Editing a nanobody against an HPt domain-containing protein

The target was an HPt domain-containing protein from Pirellulaceae: MTTIDHQSLIYSDFGDDEDLAELVEMFVDEIPDRVQTMLDAADSSDWEQLGRIAHQMKGAAGSYGFSEVTNVAAVLEHACRQNASAETIQRALQDLVTMCLKMRAGTPG

The starting nanobody, numbered sequentially along its chain, was: QVQLVESGGGLVQAGGSLRLSCAASGFFVSIYAMGWYRQAPGKQRELVAAISIDGSTNYGDSVKGRFTISRGNAKNTVYLQMNSLSVEDTAVYYCARGKSVNLSALGPGSELYWGQGTQVTVSS

Co-folded model of the target and the binder:
């Protein structure tokens, strides 16, 4: 079975904003590092740290106009804070990482 | 807890085919680089095939064109389809997970999570 990546890319509400577009680009450029930090925390089963990273992602995504990412980050944060099962936390992590990797600066072409 | 369980190994005639499966638990295969390695008796473990989150693949030179790595996200399983097998393919085959989303997570010197392995024996 061949895996195919056909998922839609996610753009900021502010991608064509004269004052915010550069900040959005800087934020998107940081996303790979933030994803790696989440994966490292999950490998260490450090749910407290994972929850803090999810909280930071929730706030930043909202500020830079990625409201879909904000919602998914909130789910992960809540799962970590409520001491949900590892399986529940891992599913929320999968959802957030998948969305993060679809994030792009600029506007749809 | 990260766990990888290989299956599908066995005895096969030269020229035949086998499909290996790697069932994962404790993480989702969809967001990590995944790979297959093999180790023949007296030899070092070598990368056979790798797949990244975006579906990009890499293959060892000796298996290119004969082996195909794929991922079944719904079953949280990684597969290795092995065609045109020869006695030189006899080895223990191991599933591995990288620590990152990219194929570079499976490069030389990388720390990996390993399965227990499944034996493939190709008879002439």
């Amino acid at each position: 079975m061949t895996t195919i990546d056909h998922q839609s890319l996610i753009y900021s509400d502010f991608g064509d904003d004269e004052d915010l577009a550069e900040l959005v680009e800087m934020f998107v450029d940081e996303i790979p590092d933030r994803v790696q930090t989440m994966l490292d925390a999950a490998d260490s089963s450090d749910w407290e740290q994972l929850g803090r990273i999810a909280h930071q992602m929730k706030g930043a995504a909202g500020s830079y106009g990625f409201s879909e990412v904000t919602n998914v980050a909130a789910v992960l944060e809540h799962a970590c804070r409520q001491n949900a099962s590892a399986e529940t936390i891992q599913r929320a992590l999968q959802d957030l990482v998948t969305m993060c990797l679809k994030m792009r600066a600029g506007t749809p072409g | 807890q990260v766990q990888l369980v290989e299956s599908g190994g066995g005895l096969v005639q030269a020229g035949g085919s086998l499909r290996l499966s790697c069932a994962a638990s404790g993480f989702f295969v969809s967001i990590y680089a995944m790979g297959w390695y093999r180790q023949a008796p007296g030899k070092q473990r070598e990368l056979v095939a790798a797949i990244s989150i975006d579906g990009s693949t890499n293959y060892g030179d000796s298996v290119k064109g004969r082996f195909t790595i794929s991922r079944g996200n719904a079953k949280n399983t990684v597969y290795l389809q092995m065609n045109s097998l020869s006695v030189e393919d006899t080895a223990v085959y191991y599933c591995a997970r990288g620590k990152s989303v990219n194929l570079s997570a499976l490069g030389p010197g990388s720390e990996l999570y390993w399965g227990q392995g499944t034996q493939v024996t190709v008879s002439s």

All structures and effects on binding were computed, not measured, and may be mistaken.

The first step changed the nanobody's asparagine 102 to serine, which was predicted to be tolerated. Neither side chain at this CDR3 position kept a lasting contact with the target, and the starting design remained the incumbent.

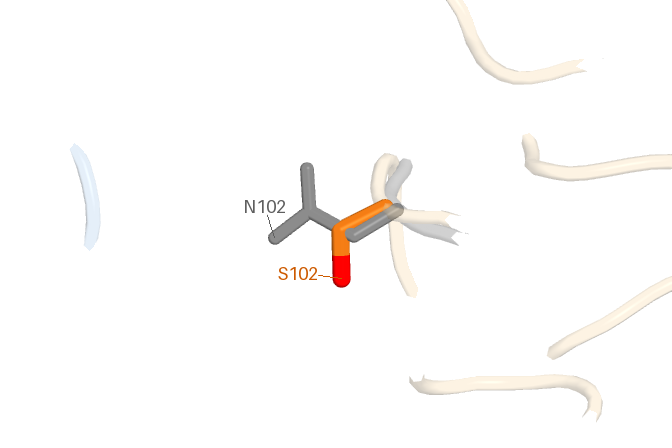
Asparagine 102 to serine, with the old side chain gray, the new one orange, and no target residue (otherwise blue) near enough to draw. Here and below, any dashes link polar atoms that lie close in one sampled model; only those that persist from model to model count as bonds in the text.

Next came two CDR1 edits, phenylalanine 28 to tyrosine and isoleucine 31 to threonine, together predicted to impair binding. Tyr28 lay against the target's Gln90, Arg91 and Gln94, just as Phe28 had. But where Ile31 had packed against the target's Gln94 and Val97, Thr31 only grazed Leu39 and Gln94. The smaller, more polar threonine may have covered that patch poorly, though neither edit was tested alone. Both were dropped.

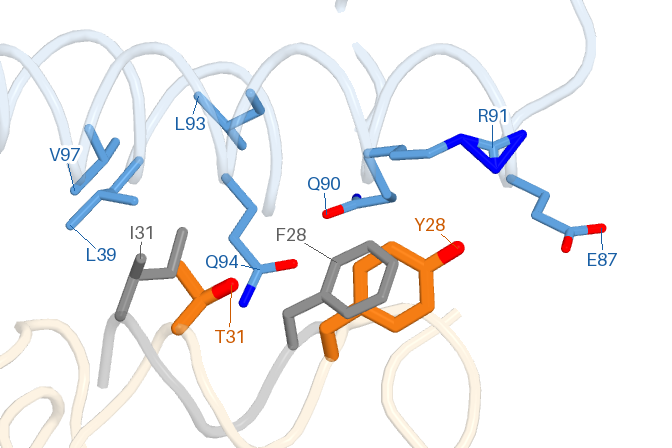
Phenylalanine 28 to tyrosine and isoleucine 31 to threonine, with target Leu39, Gln90, Arg91, Gln94 and Val97.

Changing tyrosine 32 to valine along with glycine 55 to asparagine was predicted to be severely damaging. The Tyr32 ring in CDR1 had rested on the target's Leu39, which the shorter valine scarcely reached. Position 55 in CDR2 had no stable contact either way, although replacing a glycine can strain a loop. The incumbent stood.

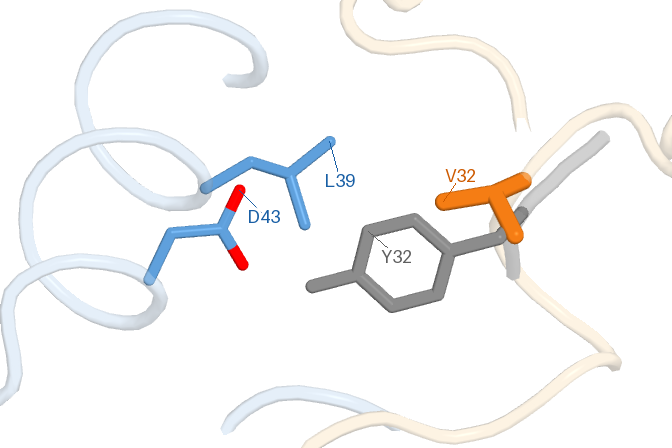
Tyrosine 32 to valine, beside target Leu39 and Asp43.

The fourth step, lysine 99 to arginine with leucine 106 to methionine, was predicted to improve binding. In CDR3, Arg99 kept the backbone hydrogen bond to the target's Gln36 and added a salt bridge to its Asp43, while position 106 had no steady partner before or after. Arginine's broad, charged tip pairs well with a carboxylate, which may have helped. Both edits entered the incumbent.

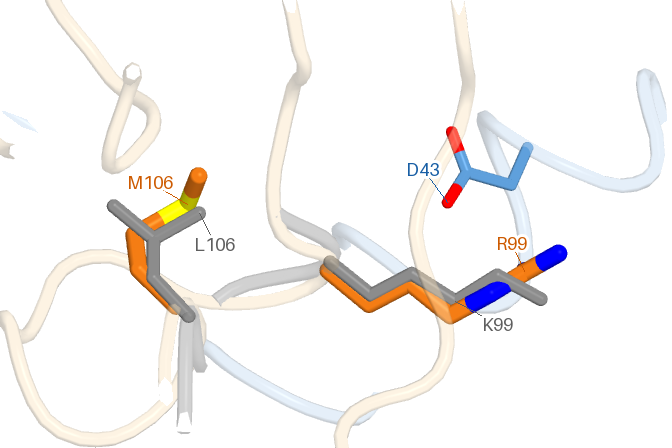
Lysine 99 to arginine and leucine 106 to methionine, with target Asp43.

A single edit, phenylalanine 28 to threonine, was then predicted to be damaging. The ring had spanned the target's Gln90, Arg91 and Gln94, whereas threonine merely brushed the two glutamines. Elsewhere, the binder's Ile31 lost its packing against target Val97 and Arg99 lost its salt bridge, though the binder's Tyr113 gained a hydrogen bond to target Asp43. The ring seemed to steady the wider interface, and it stayed.

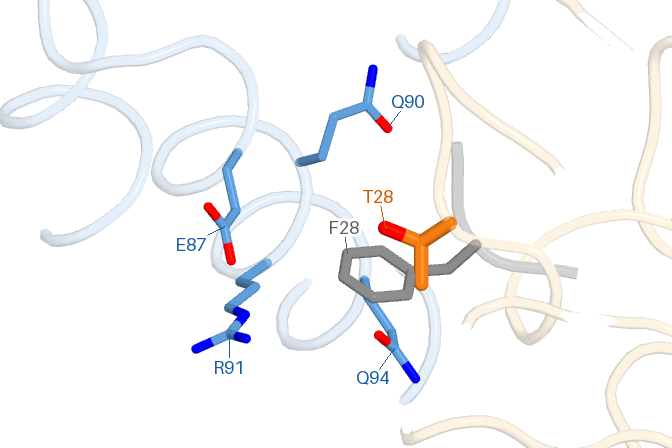
Phenylalanine 28 to threonine, near target Gln90, Arg91 and Gln94.

Turning glutamate 111 to lysine was predicted to be neutral. This reversed a charge in CDR3, but neither residue engaged the target consistently, and the edit was not kept.

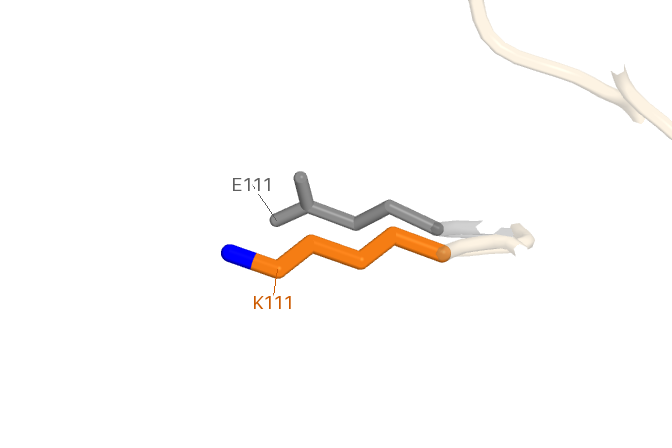
Glutamate 111 to lysine, with no target residue close enough to show.

The seventh step, arginine 99 to asparagine, was predicted to impair binding sharply. The backbone bond to the target's Gln36 survived, but the short, neutral side chain could not form the salt bridge to Asp43. The binder's neighbouring Ser100 also lost its hydrogen bond to Gln36. Length and positive charge may both have mattered, and arginine was retained.

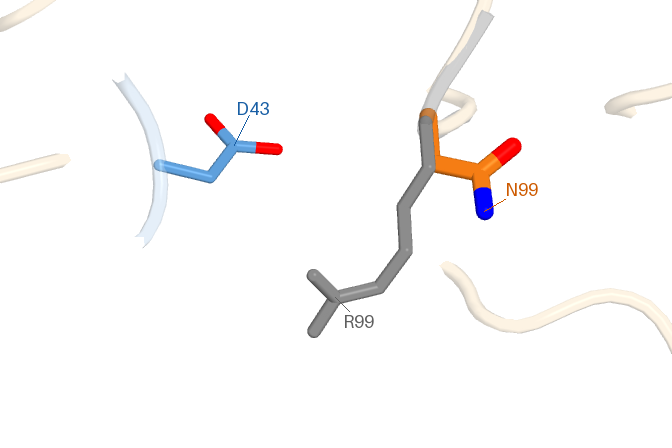
Arginine 99 to asparagine, with target Asp43.

Isoleucine 53 to tyrosine, paired with leucine 112 to asparagine, was predicted to be advantageous. In CDR2, Tyr53 leaned on the target's Leu101 as isoleucine had, perhaps offering it a broader face. Position 112 in CDR3 formed no lasting contact in either form, and the binder's Ile31 lost a contact with target Leu93, so the contacts did not clearly explain the gain. Both edits were carried forward.

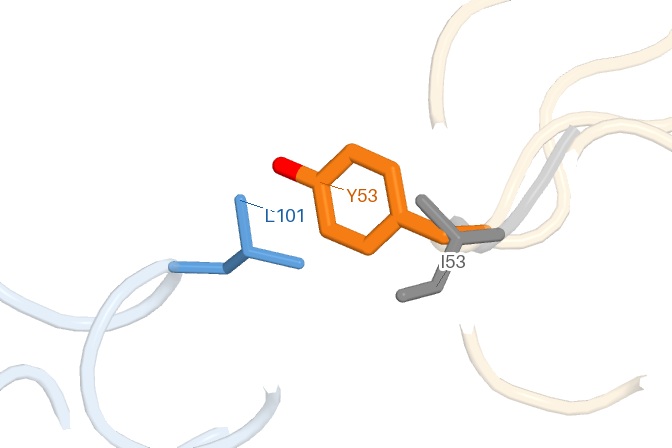
Isoleucine 53 to tyrosine, beside target Leu101.

Back in CDR1, phenylalanine 28 to tryptophan with serine 30 to leucine was predicted to be highly damaging. Trp28 held on to the target's Gln94 but lost Gln90 and Arg91. Leu30, lacking a hydroxyl, gave up serine's hydrogen bond to Gln94, and the nanobody shifted on the target. The bulkier pair probably did not fit against this helix, and it was discarded.

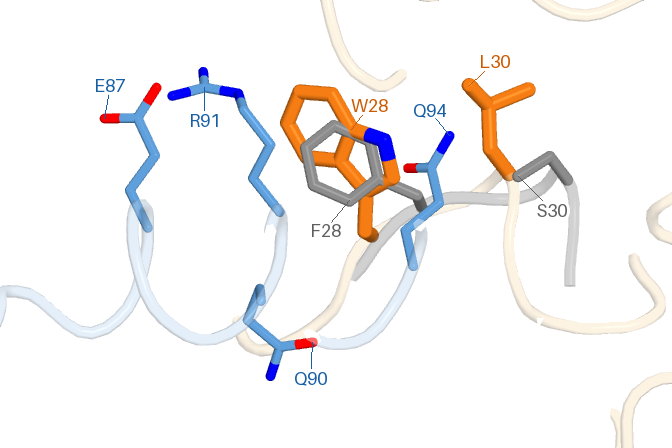
Phenylalanine 28 to tryptophan and serine 30 to leucine, with target Gln90, Arg91 and Gln94.

The tenth step took valine 101 to proline and was predicted to improve binding. This CDR3 valine had touched the target's Leu101, and proline reached the target's Leu39 as well. Its compact nonpolar ring thus joined two leucines and may also have stiffened the loop, apparently outweighing the loss of the hydrogen bond from binder Ser100 to target Gln36. Pro101 joined the incumbent.

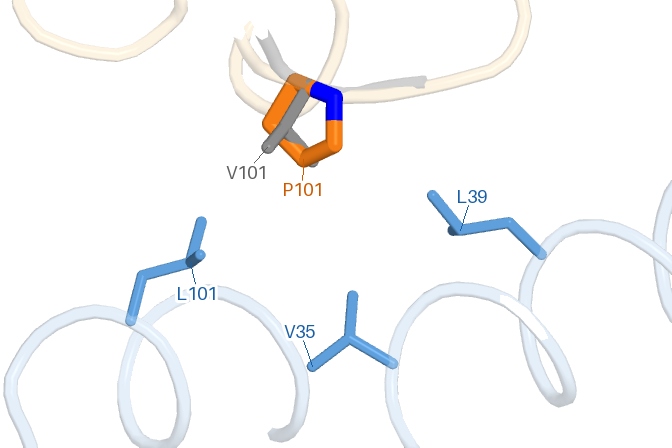
Valine 101 to proline, among target Val35, Leu39 and Leu101.

For isoleucine 31 to tyrosine with serine 56 to threonine, the prediction was greatly impaired binding. Ile31 had sat against the target's Gln94 and Val97, while Ser56 in CDR2 only skimmed its Thr2. The edited nanobody could not be placed reliably, so its contacts were unknown and crowding by the large tyrosine was only a guess. Neither edit was kept.

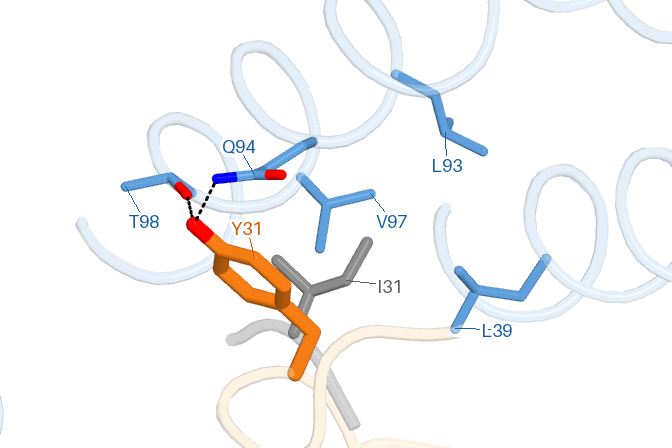
Isoleucine 31 to tyrosine, with target Leu39, Leu93, Gln94, Val97 and Thr98.

Two earlier edits then returned together, phenylalanine 28 to threonine and glutamate 111 to lysine, and were predicted to be very damaging. Thr28 packed against the target's Gln94 but not Gln90 or Arg91, and Lys111 again found no partner. Their separate results on an earlier incumbent pointed to the missing ring as the likelier cause. The pair was set aside.

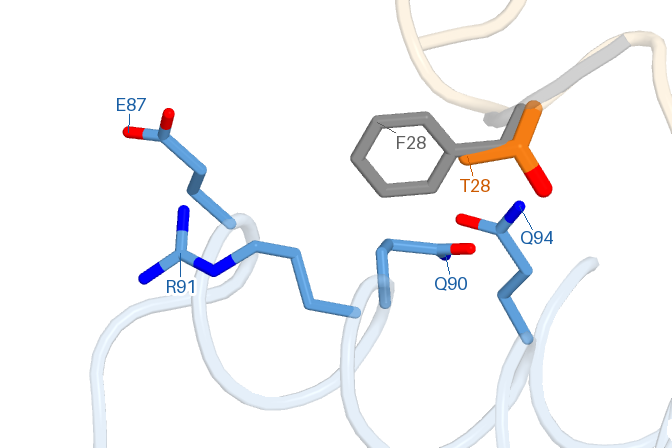
Phenylalanine 28 to threonine, facing target Glu87, Gln90, Arg91 and Gln94.

The thirteenth step combined tyrosine 53 to arginine with tyrosine 113 to arginine, and was predicted to impair binding severely. Tyr53 had covered the target's Leu101, while Tyr113 in CDR3 had both packed against and hydrogen-bonded to its Asp43. No trustworthy arrangement emerged for the new complex. A charge beside leucine may have been unfavourable, but the two edits could not be separated, and both tyrosines stayed.

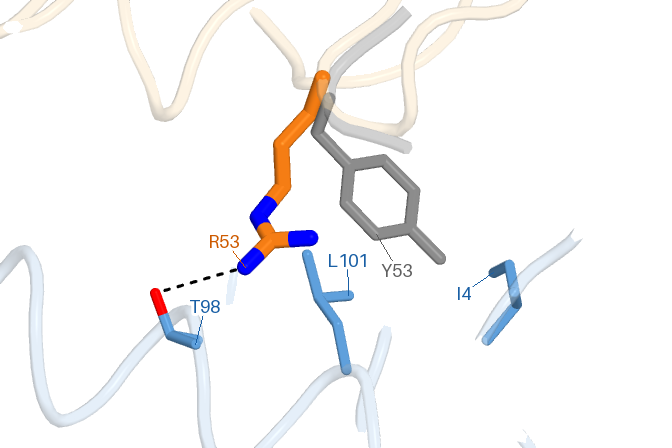
Tyrosine 53 to arginine, near target Ile4, Thr98 and Leu101.

Changing tyrosine 53 to phenylalanine was predicted to be tolerated. Either ring lay on the target's Leu101, suggesting that the hydroxyl added little. The incumbent kept its tyrosine.

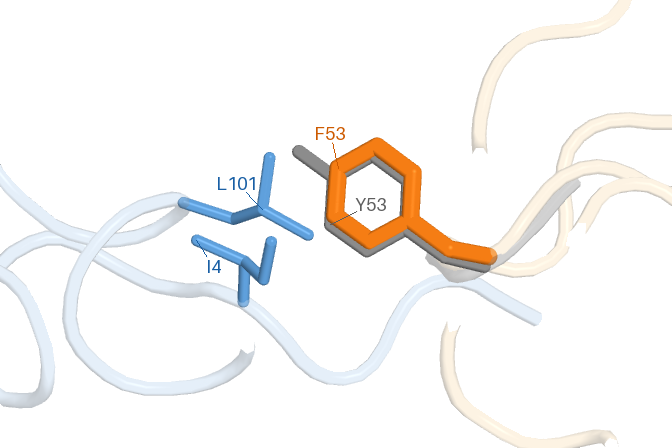
Tyrosine 53 to phenylalanine, with target Ile4 and Leu101.

Tyrosine 32 to valine together with arginine 99 to valine was predicted to be strongly damaging. Yet Val32 still packed against target Leu39, Val99 kept the backbone bond to target Gln36, and the binder's Pro101 gained a contact with target Val35. Arg99 no longer showed its salt bridge in this incumbent, so the contacts left the decline unexplained. Lost bulk and lost charge near the target's Asp43 were possible reasons. Both edits were dropped.

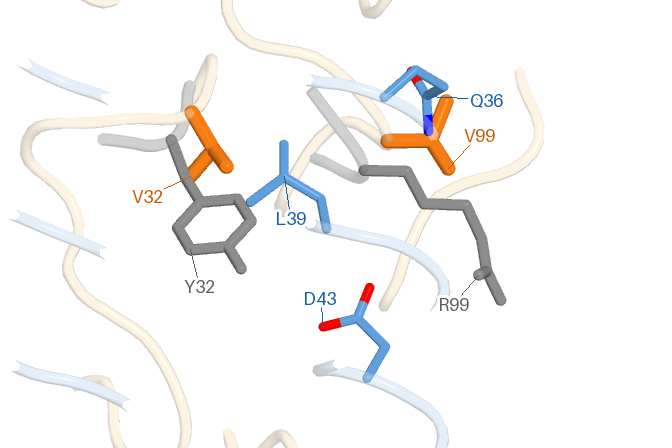
Tyrosine 32 to valine and arginine 99 to valine, with target Gln36, Leu39 and Asp43.

The sixteenth step, serine 30 to glutamine with serine 56 to threonine, was predicted to impair binding. Gln30 traded serine's hydrogen bond to the target's Gln94 for a glancing touch, perhaps because it was too long to line up. Position 56 barely met the target's Thr2 either way, and the incumbent was unchanged.

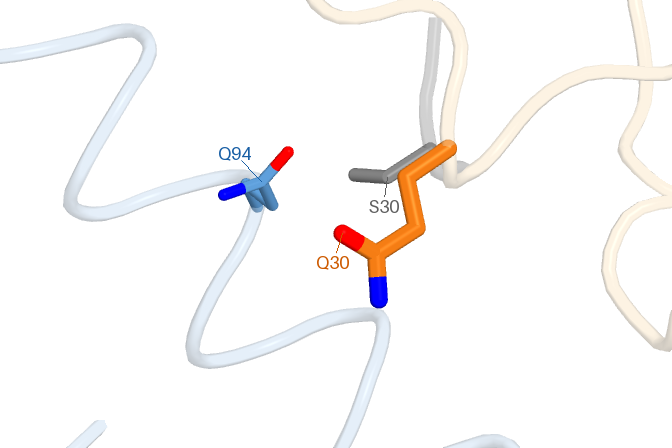
Serine 30 to glutamine, beside target Gln94.

The best design overall therefore came from the tenth step. It carried isoleucine 53 to tyrosine, lysine 99 to arginine, valine 101 to proline, leucine 106 to methionine and leucine 112 to asparagine, together predicted to improve binding greatly over the start.

Its sequence was: QVQLVESGGGLVQAGGSLRLSCAASGFFVSIYAMGWYRQAPGKQRELVAAISYDGSTNYGDSVKGRFTISRGNAKNTVYLQMNSLSVEDTAVYYCARGRSPNLSAMGPGSENYWGQGTQVTVSS

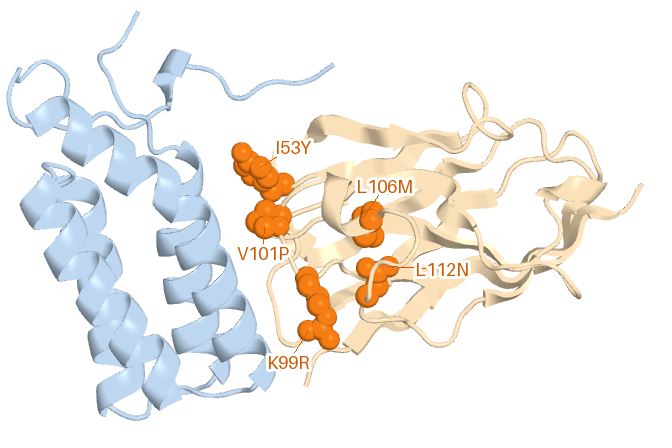
The final complex, with the target pale blue, the binder pale orange, and side chains that differ from the start as orange spheres.

So what did this target want from a binder? In CDR1, the predictions favoured what was already there: Phe28 across the target's Gln90, Arg91 and Gln94, a small hydrogen-bonding Ser30 at Gln94, a nonpolar Ile31 against Gln94 and Val97, and an aromatic Tyr32 on Leu39. In CDR2 they favoured tyrosine or phenylalanine at position 53, over the target's Leu101. In CDR3 they favoured Pro101 between the target's Leu39 and Leu101, and a long, positive Arg99 with its backbone bonded to target Gln36. The target's Asp43 was met by the binder's Tyr113 and by a salt bridge from its Arg97, which was never edited.

The predictions most directly disfavoured threonine at binder position 28 and asparagine at 99. On the less certain evidence of paired edits, they also argued against adding bulk at 28, 30 or 31, shrinking 31 or 32, and putting arginine in place of the rings at 53 and 113.